# Editing an antibody against YhbY

Our target is the ribosome assembly RNA-binding protein YhbY, from Gammaproteobacteria.

Target sequence: MNDRQKRHLRGLAHALKPVVMIGNKGLTDTVLAEIDTALAHHELIKVKLSGADKATKQVFLDKITHQHHAVLINIVGHTAILYRPADDPKIILPR

Starting antibody Fv, numbered sequentially along each chain: VH: EVTLKESGPALVKPTQTLTLTCTFSGFSVSSSSFRAGWIRQPPGKALEWLANIGSEDTKYYNPSLKNRLTISKDTSKNQVVLTMTNMDPVDTATYYCARLHRGTFIVWGQGTMVTVSS VL: DIQMTQSPSSLSASVGDRVTITCLASEDVYRGLAWYQQKPGKAPKLLIYAADTLQSGVPSRFSGSGSGTDYTLTISSLQPEDFATYYCQQGFYLDYTFGGGTKVEIK

Predicted structure:
Amino acid sequence: MNDRQKRHLRGLAHALKPVVMIGNKGLTDTVLAEIDTALAHHELIKVKLSGADKATKQVFLDKITHQHHAVLINIVGHTAILYRPADDPKIILPR
Amino acid sequence: EVTLKESGPALVKPTQTLTLTCTFSGFSVSSSSFRAGWIRQPPGKALEWLANIGSEDTKYYNPSLKNRLTISKDTSKNQVVLTMTNMDPVDTATYYCARLHRGTFIVWGQGTMVTVSS
Amino acid sequence: DIQMTQSPSSLSASVGDRVTITCLASEDVYRGLAWYQQKPGKAPKLLIYAADTLQSGVPSRFSGSGSGTDYTLTISSLQPEDFATYYCQQGFYLDYTFGGGTKVEIK
Repeated sequence: MNDRQKRHLRGLAHALKPVVMIGNKGLTDTVLAEIDTALAHHELIKVKLSGADKATKQVFLDKITHQHHAVLINIVGHTAILYRPADDPKIILPR
Repeated sequence: EVTLKESGPALVKPTQTLTLTCTFSGFSVSSSSFRAGWIRQPPGKALEWLANIGSEDTKYYNPSLKNRLTISKDTSKNQVVLTMTNMDPVDTATYYCARLHRGTFIVWGQGTMVTVSS
Repeated sequence: DIQMTQSPSSLSASVGDRVTITCLASEDVYRGLAWYQQKPGKAPKLLIYAADTLQSGVPSRFSGSGSGTDYTLTISSLQPEDFATYYCQQGFYLDYTFGGGTKVEIK
């Protein structure tokens, strides 16, 4: 994904609120399923990674992006921006 | 079981407009999960994606061909329709419709051969 | 546009051989990759989606792997019915690009 496309998605994400929270129990199967559902419905989501250190956040995000075929767009503090196009996409990336 | 069948002319003259239909059986084009596309294959050559249509009438076209292509649904006939203008002999190919799911073409029609010649 | 480069373009192998086909994307396609089998005179058939997930009804000798730009289809023990052309296809970006195909011939 090129820089223009990432910038476009960051702009769209600015007004979004987190739709999934990864709590003290970490990245459970229930949380993974919740993230998949949110990606399928919204395409572009924010996920809050409460309380995890930097290494743990990276492990969680690597698992999410690999398992759900999603792109990590940005991390701002404890919030990750994730993107996956739907089969009937609503977000059109610049080319 | 979901099946798709392409229909249309086998022979088209250069400059004419090609209209192809894809008839779905066992699945409604009105379904909220409905997504479909068209792919062509010139004889002995690779597959080329043409266009997709989604349940909310969202349409996507191959950028190299988008000025020549129109994709639509006919819900009364449970069909997807592809129109391609200004046909040329290089457009001679087998044309397939396919059901789209998660970015992949999960079920294909048998294909229909279209020859473009004078 | 995302370019998909398959290699080899053709190969000959014997029944029972392990066959490996590669697909190189011009940029990361985030495992939004499918593999299709096409026999002469027939429509393509989906084998693998999401890089490594086997479609229902496909024999377990077929497997997919890879991430980023590099993807592989493997046939662990080639059978006579596997004589076909194989295509990769990326479905992450909206141009749905196919590879050039790999023709598998049985010696």

Every structure and outcome we discuss is a computer prediction, with no binding measurement behind it.

## 1. H:G103R

We begin with H:G103R in CDR-H3, and predicted binding is stronger than for the starting design. The prefixes H: and L: mark the antibody's heavy and light chains, and residues without a prefix belong to the target.

The glycine has only its backbone to offer, which hydrogen-bonds to D87 in a target loop. Arginine instead lies against P85 and hydrogen-bonds to the backbone of A86. Nearby, H:R35 gains contact with D88, while H:R102 gives up its backbone hydrogen bond to D87. The benefit plausibly comes from a long, polar side chain reaching more of this loop. This variant becomes the current lead.

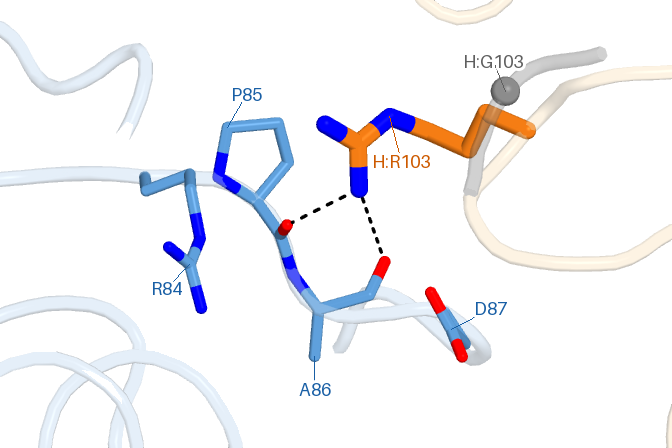
H:G103R beside target R84, P85, A86 and D87, with the old side chain in gray, the new one in orange and the target's residues in blue. In every panel, a dashed line is a polar contact in that particular model; the description keeps to bonds found in a majority of the models.

## 2. H:R102Y

One position earlier in CDR-H3, H:R102Y scores far below the current lead. Arginine and tyrosine alike only graze D87, so the direct contacts do not explain the drop. One possibility is that a positive charge near the acidic D87 and D88 helps even without a close pairing. We keep the arginine.

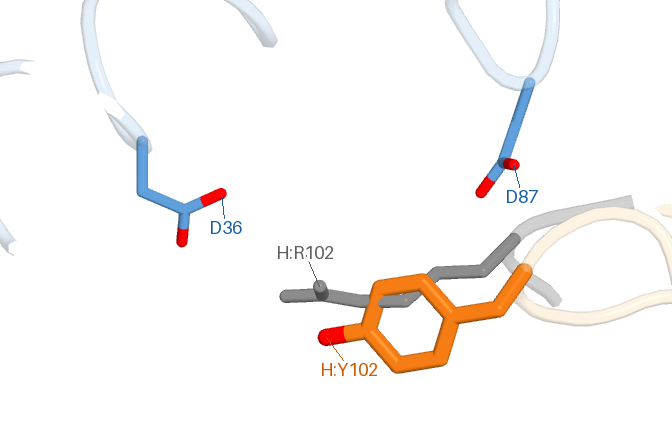
H:R102Y, shown with target D36 and D87.

## 3. L:F92L

In CDR-L3, L:F92L is expected to reduce affinity sharply. The phenylalanine rests against M1, V71, Y83 and P85, a largely hydrophobic patch assembled from distant parts of the target sequence. With leucine, the complex cannot be placed reliably, so we have no new contacts to inspect. Leucine is hydrophobic too, which suggests that the patch needs the breadth of an aromatic ring. The phenylalanine stays.

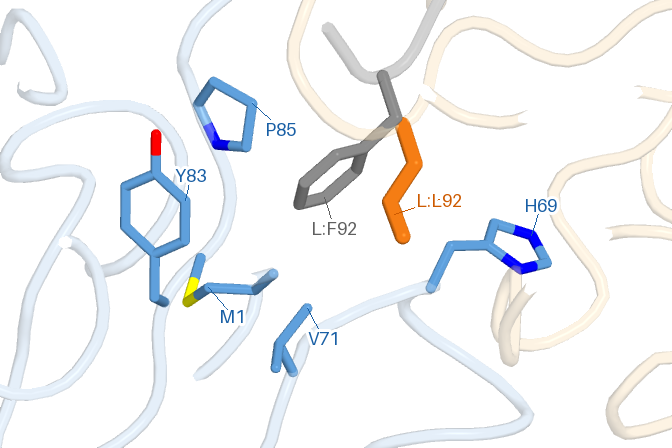
L:F92L, shown with target M1, H69, V71, Y83 and P85.

## 4. H:R102T and L:Y30F

Now we pair H:R102T in CDR-H3 with L:Y30F in CDR-L1, and the variant badly underperforms the current lead in silico.

L:F30 preserves the ring's contacts with M1 and V71, but without the hydroxyl it loses the hydrogen bond to the M1 backbone. H:T102, like the arginine before it, hardly reaches D87, and its neighbor H:R103 loses the hydrogen bond to the A86 backbone. Either edit could be responsible. Since replacing H:R102 is already costly in variant 2, we cannot pin this on the missing hydroxyl. Neither edit goes forward.

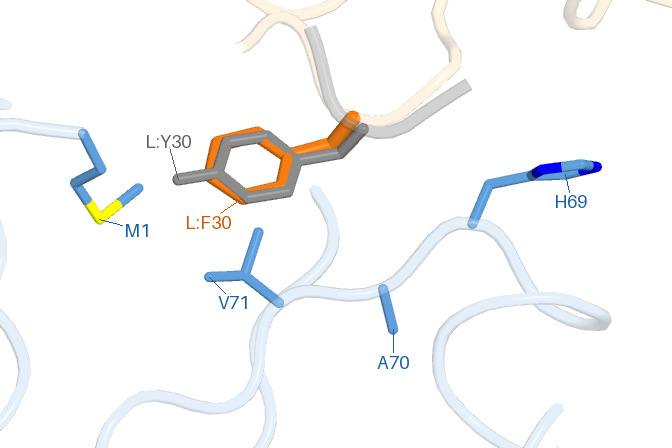
L:Y30F near target M1, H69, A70 and V71.

## 5. H:R103M

Back in CDR-H3, H:R103M makes predicted binding much weaker. Methionine keeps the contact with P85, adds one with R84, and bonds to D87 through its own backbone, but the hydrogen bond to A86 disappears.

The changes spread. H:R35 trades its packing against D88 for a salt bridge with D87, H:T58 meets D88, H:R102 pairs with D36, and L:F92 loses touch with M1. Notice that an interface can gain contacts and still fare worse. Methionine is long but lacks arginine's charge and side-chain hydrogen-bond donors, which may matter in this setting, although the contacts do not settle it. We retain H:R103.

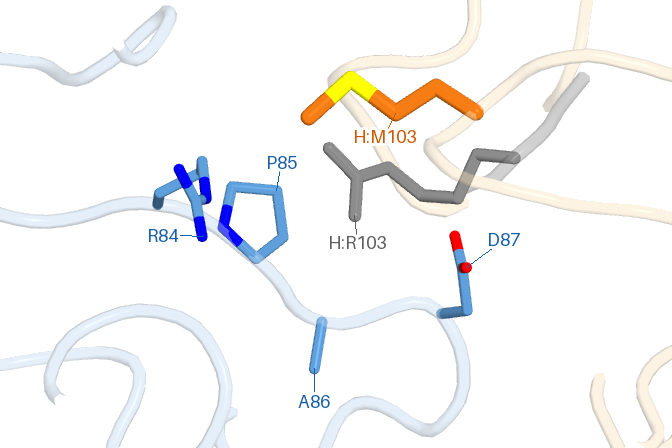
H:R103M alongside target R84, P85, A86 and D87.

## 6. H:E56D and H:L100R

Together, H:E56D in CDR-H2 and H:L100R in CDR-H3 outperform the current lead in silico.

The leucine has no consistent contact with the target, whereas H:R100 forms a salt bridge with D88 and a hydrogen bond to the backbone of D87. Its neighbors engage D87 as well, H:R35 through a salt bridge and H:R102 and H:R103 through their backbones. The shorter H:D56 keeps the glutamate's salt bridge with K90 but sits near the like charge of D88, and H:S55 loses its hydrogen bond to D88.

A new positive charge facing an acidic loop is the likelier source of the gain, but the edits arrive together, so that remains an inference. Both enter the current lead.

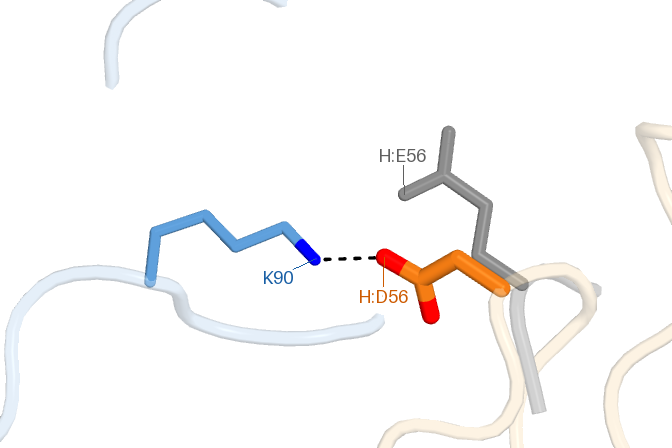
H:E56D next to target K90.

## 7. L:R31Y, L:Y93F and L:Y96R

On the light chain, the combination of L:R31Y in CDR-L1 with L:Y93F and L:Y96R in CDR-L3 is expected to enhance affinity.

L:R31 lies against the target's helical residue H66 and hydrogen-bonds to its backbone. The tyrosine bonds to that histidine's side chain instead and extends the packing to target H69. L:F93 stays against target L93 but gives up the hydrogen bond to the M1 backbone, a role that L:E27 picks up. L:R96 turns a glancing contact with D87 into a salt bridge and a hydrogen bond to its backbone.

The heavy chain adjusts too. H:R100 gains a salt bridge with D87, H:R35 loses its own along with its packing against D88, and H:D56 is no longer close to D88. Better charge pairing and broader packing could each contribute, and we cannot separate them here. We carry all three edits forward.

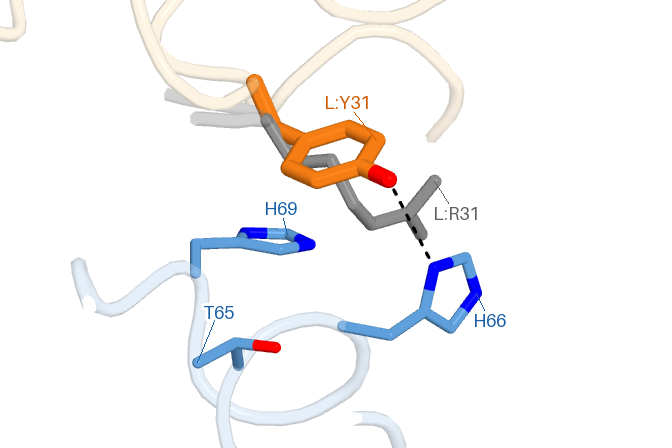
L:R31Y with target T65, H66 and H69.

## 8. H:Y60S

With H:Y60S in CDR-H2, predicted binding is essentially unchanged. The tyrosine covers D88, P89 and I92 and hydrogen-bonds to the P89 backbone, while serine makes no lasting contact. Elsewhere, H:T58 settles against D88 and L:D1 forms a salt bridge with R95. Those gains may compensate, or the ring may contribute less than its footprint suggests. The current lead keeps its tyrosine.

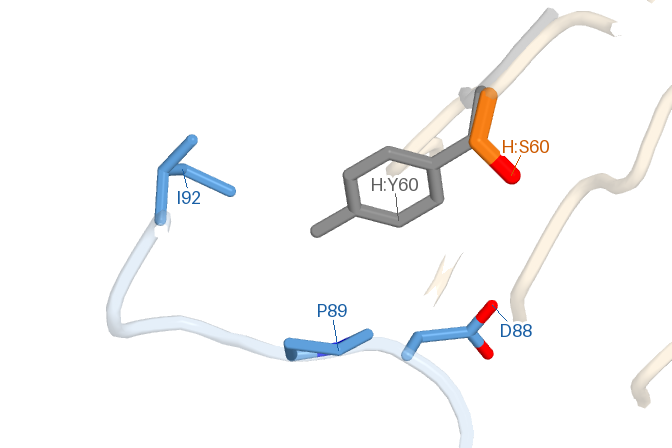
H:Y60S beside target D88, P89 and I92.

## 9. L:F92Y

L:F92Y, in CDR-L3, scores about level with the current lead. The ring still meets V71 and P85, but it exchanges M1 and Y83 for target H69 and R84, and the tyrosine hydrogen-bonds to the H69 backbone. L:F93 takes up contact with Y83 and P85. Meanwhile, H:R103 loses its packing against D87, and L:R96 its hydrogen bond to the D87 backbone.

Set this beside the leucine in variant 3, and the aromatic ring looks like the important feature, with the hydroxyl bringing no net benefit. We stay with phenylalanine.

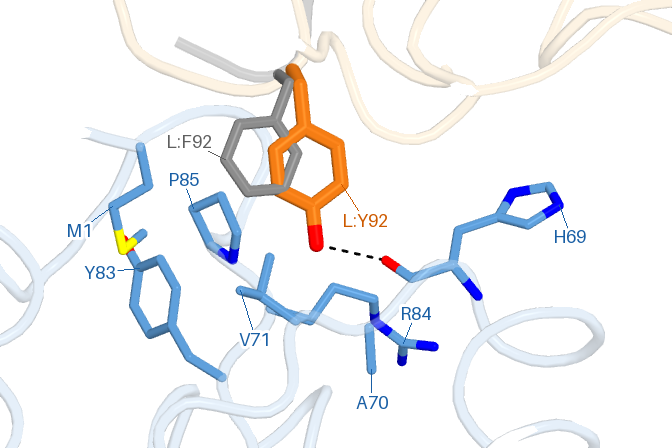
L:F92Y among target M1, H69, V71, Y83, R84 and P85.

## 10. H:H101E

The CDR-H3 edit H:H101E is expected to leave affinity about where it is. Histidine and glutamate both make only marginal contact with D87. You might anticipate repulsion from an added acid, but this side chain seems too little engaged for that to show. Compare the sensitive H:R102 next door: adjacent positions can tolerate very different things. The edit is not kept.

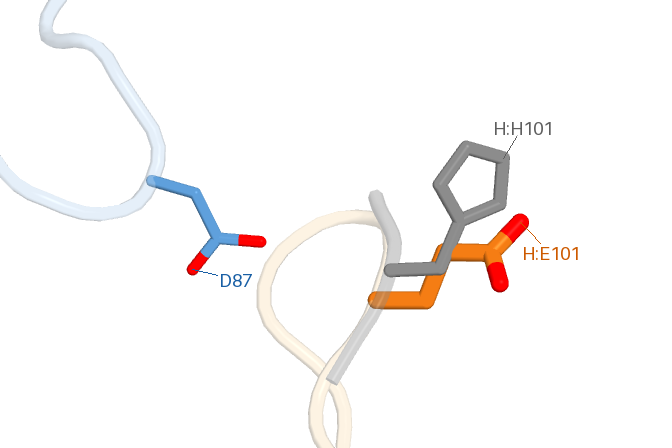
H:H101E, shown with target D87.

## 11. H:R100L, L:Y30D and L:L94D

Next come H:R100L in CDR-H3, L:Y30D in CDR-L1 and L:L94D in CDR-L3, and this variant scores far below the current lead.

No dependable bound arrangement emerges, so we can reason only from what is removed. H:R100 supplies salt bridges to D87 and D88, L:Y30 lies against M1 and V71 and bonds to the M1 backbone, and L:L94 rests on P89. The edits also make the antibody more negative as it faces an acidic loop. Lost packing and repulsion are both plausible causes, and no single edit can take the blame. We discard all three.

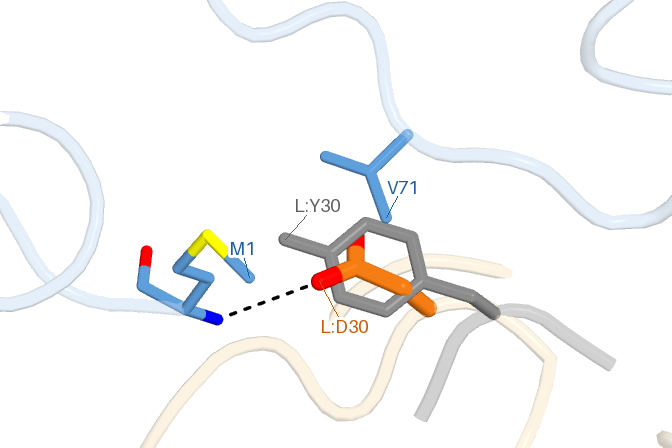
L:Y30D, shown with target M1 and V71.

## 12. L:L94R

L:L94R in CDR-L3 performs much like the current lead in silico. Arginine preserves the leucine's contact with P89, presumably through the hydrocarbon part of its side chain, but brings a positive charge close to target R95. At the same time, H:Y60 gains hydrogen bonds to D88 and the backbone of D87. These effects may roughly cancel, and leucine remains in place.

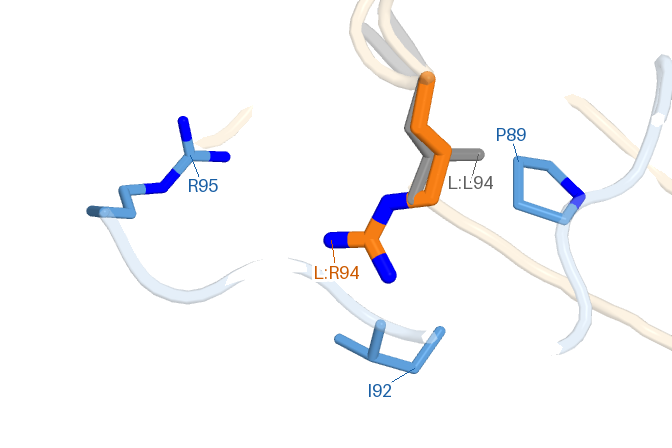
L:L94R near target P89, I92 and R95.

## 13. H:R100L and H:R103G

When H:R100L and H:R103G restore the starting CDR-H3, predicted binding is far weaker than for the current lead.

H:L100 touches D87 but cannot replace the salt bridges to D87 and D88. H:G103 keeps its backbone hydrogen bond to D87, yet loses the packing against P85 and D87 and the bond to the P85 backbone. The arginine's unfavorable closeness to R84 goes away, but H:R102 now approaches R84 while pairing with D36, and H:D56 again sits near D88. Farther off, L:Y31 loses its hydrogen bond to target H66, and L:F93 its contact with target L93.

Taken as a pair, these arginines appear to anchor the antibody on the acidic loop. Both stay.

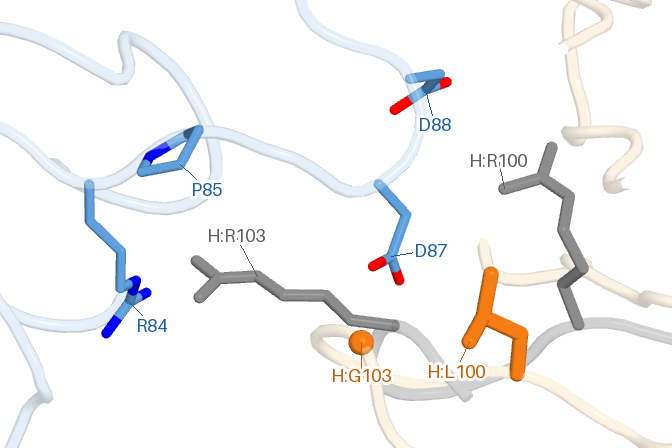
H:R103G and H:R100L with target R84, P85, D87 and D88.

## 14. L:Y31K

In CDR-L1, L:Y31K makes little difference to predicted binding. Lysine holds on to target H69 but loses the tyrosine's packing and hydrogen bond with target H66, and L:F92 slips away from M1. We can infer that a ring is not essential here, which hints that the tyrosine is not the main source of the gain in variant 7. The current lead is unchanged.

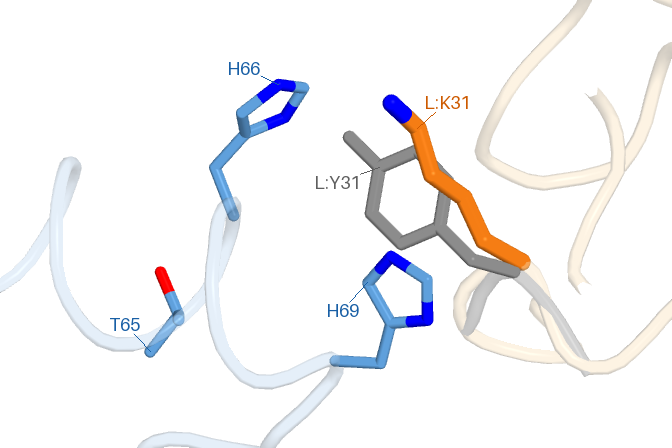
L:Y31K beside target T65, H66 and H69.

## 15. H:R103S and L:R96Y

Combining H:R103S in CDR-H3 with L:R96Y in CDR-L3 gives a variant that scores on a par with the current lead.

Neither new residue holds a consistent contact. We lose the hold of H:R103 on P85 and D87, along with its closeness to R84, and the bonds from L:R96 to D87. H:R100 also lets go of D87, and L:F92 of M1. In return, H:R35 lies against D88, and H:D56 pairs with K90, though near the like charge of D88.

The contacts do not fully explain why so much loss is tolerated. Unlike variant 13, this one keeps H:R100 and its salt bridge with D88, so the arginines around this loop may be partly redundant. Neither edit is adopted.

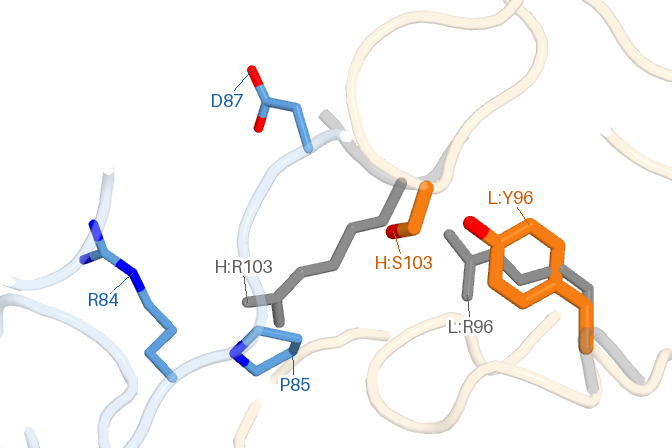
H:R103S and L:R96Y with target R84, P85 and D87.

## What this target wants from a binder

The best design overall is variant 7, which carries H:E56D, H:L100R, H:G103R, L:R31Y, L:Y93F and L:Y96R. Its predicted binding is far stronger than that of the starting antibody.

Final sequence: VH: EVTLKESGPALVKPTQTLTLTCTFSGFSVSSSSFRAGWIRQPPGKALEWLANIGSDDTKYYNPSLKNRLTISKDTSKNQVVLTMTNMDPVDTATYYCARRHRRTFIVWGQGTMVTVSS VL: DIQMTQSPSSLSASVGDRVTITCLASEDVYYGLAWYQQKPGKAPKLLIYAADTLQSGVPSRFSGSGSGTDYTLTISSLQPEDFATYYCQQGFFLDRTFGGGTKVEIK

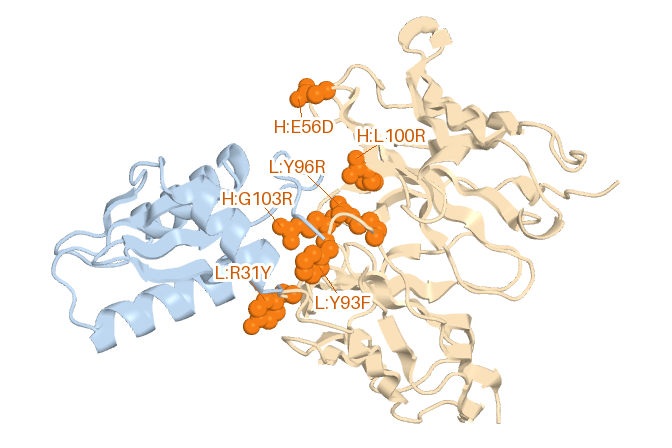
The whole final complex, with the target in pale blue, the antibody in pale orange and the side chains that differ from the start as orange spheres.

First, the predictions favor positive, hydrogen-bonding side chains around the target loop from P85 to D88. H:R100 pairs with D87 and D88, supported by H:R35, H:R103 and L:R96. The case for H:R100 rests on combined edits. H:R103 helps on its own, yet can be replaced together with L:R96 at little cost in a design that has H:R100. Arginine is also preferred at H:102, despite its slight contact.

Second, they favor an aromatic ring at L:92, either phenylalanine or tyrosine, on the patch around V71 and P85. L:Y30 covers the neighboring M1 and V71 and seems worth keeping, although it is never edited alone. There is more freedom at H:60, H:101, L:31 and L:94, each of which accepts a quite different side chain.

Finally, the predictions argue against leucine at L:92, methionine at H:103, tyrosine at H:102, and removing H:R100 and H:R103 together. More tentatively, they disfavor acids at L:30 and L:94. What they favor is a binder that meets the acidic loop with arginines and the hydrophobic patch beside it with aromatic rings.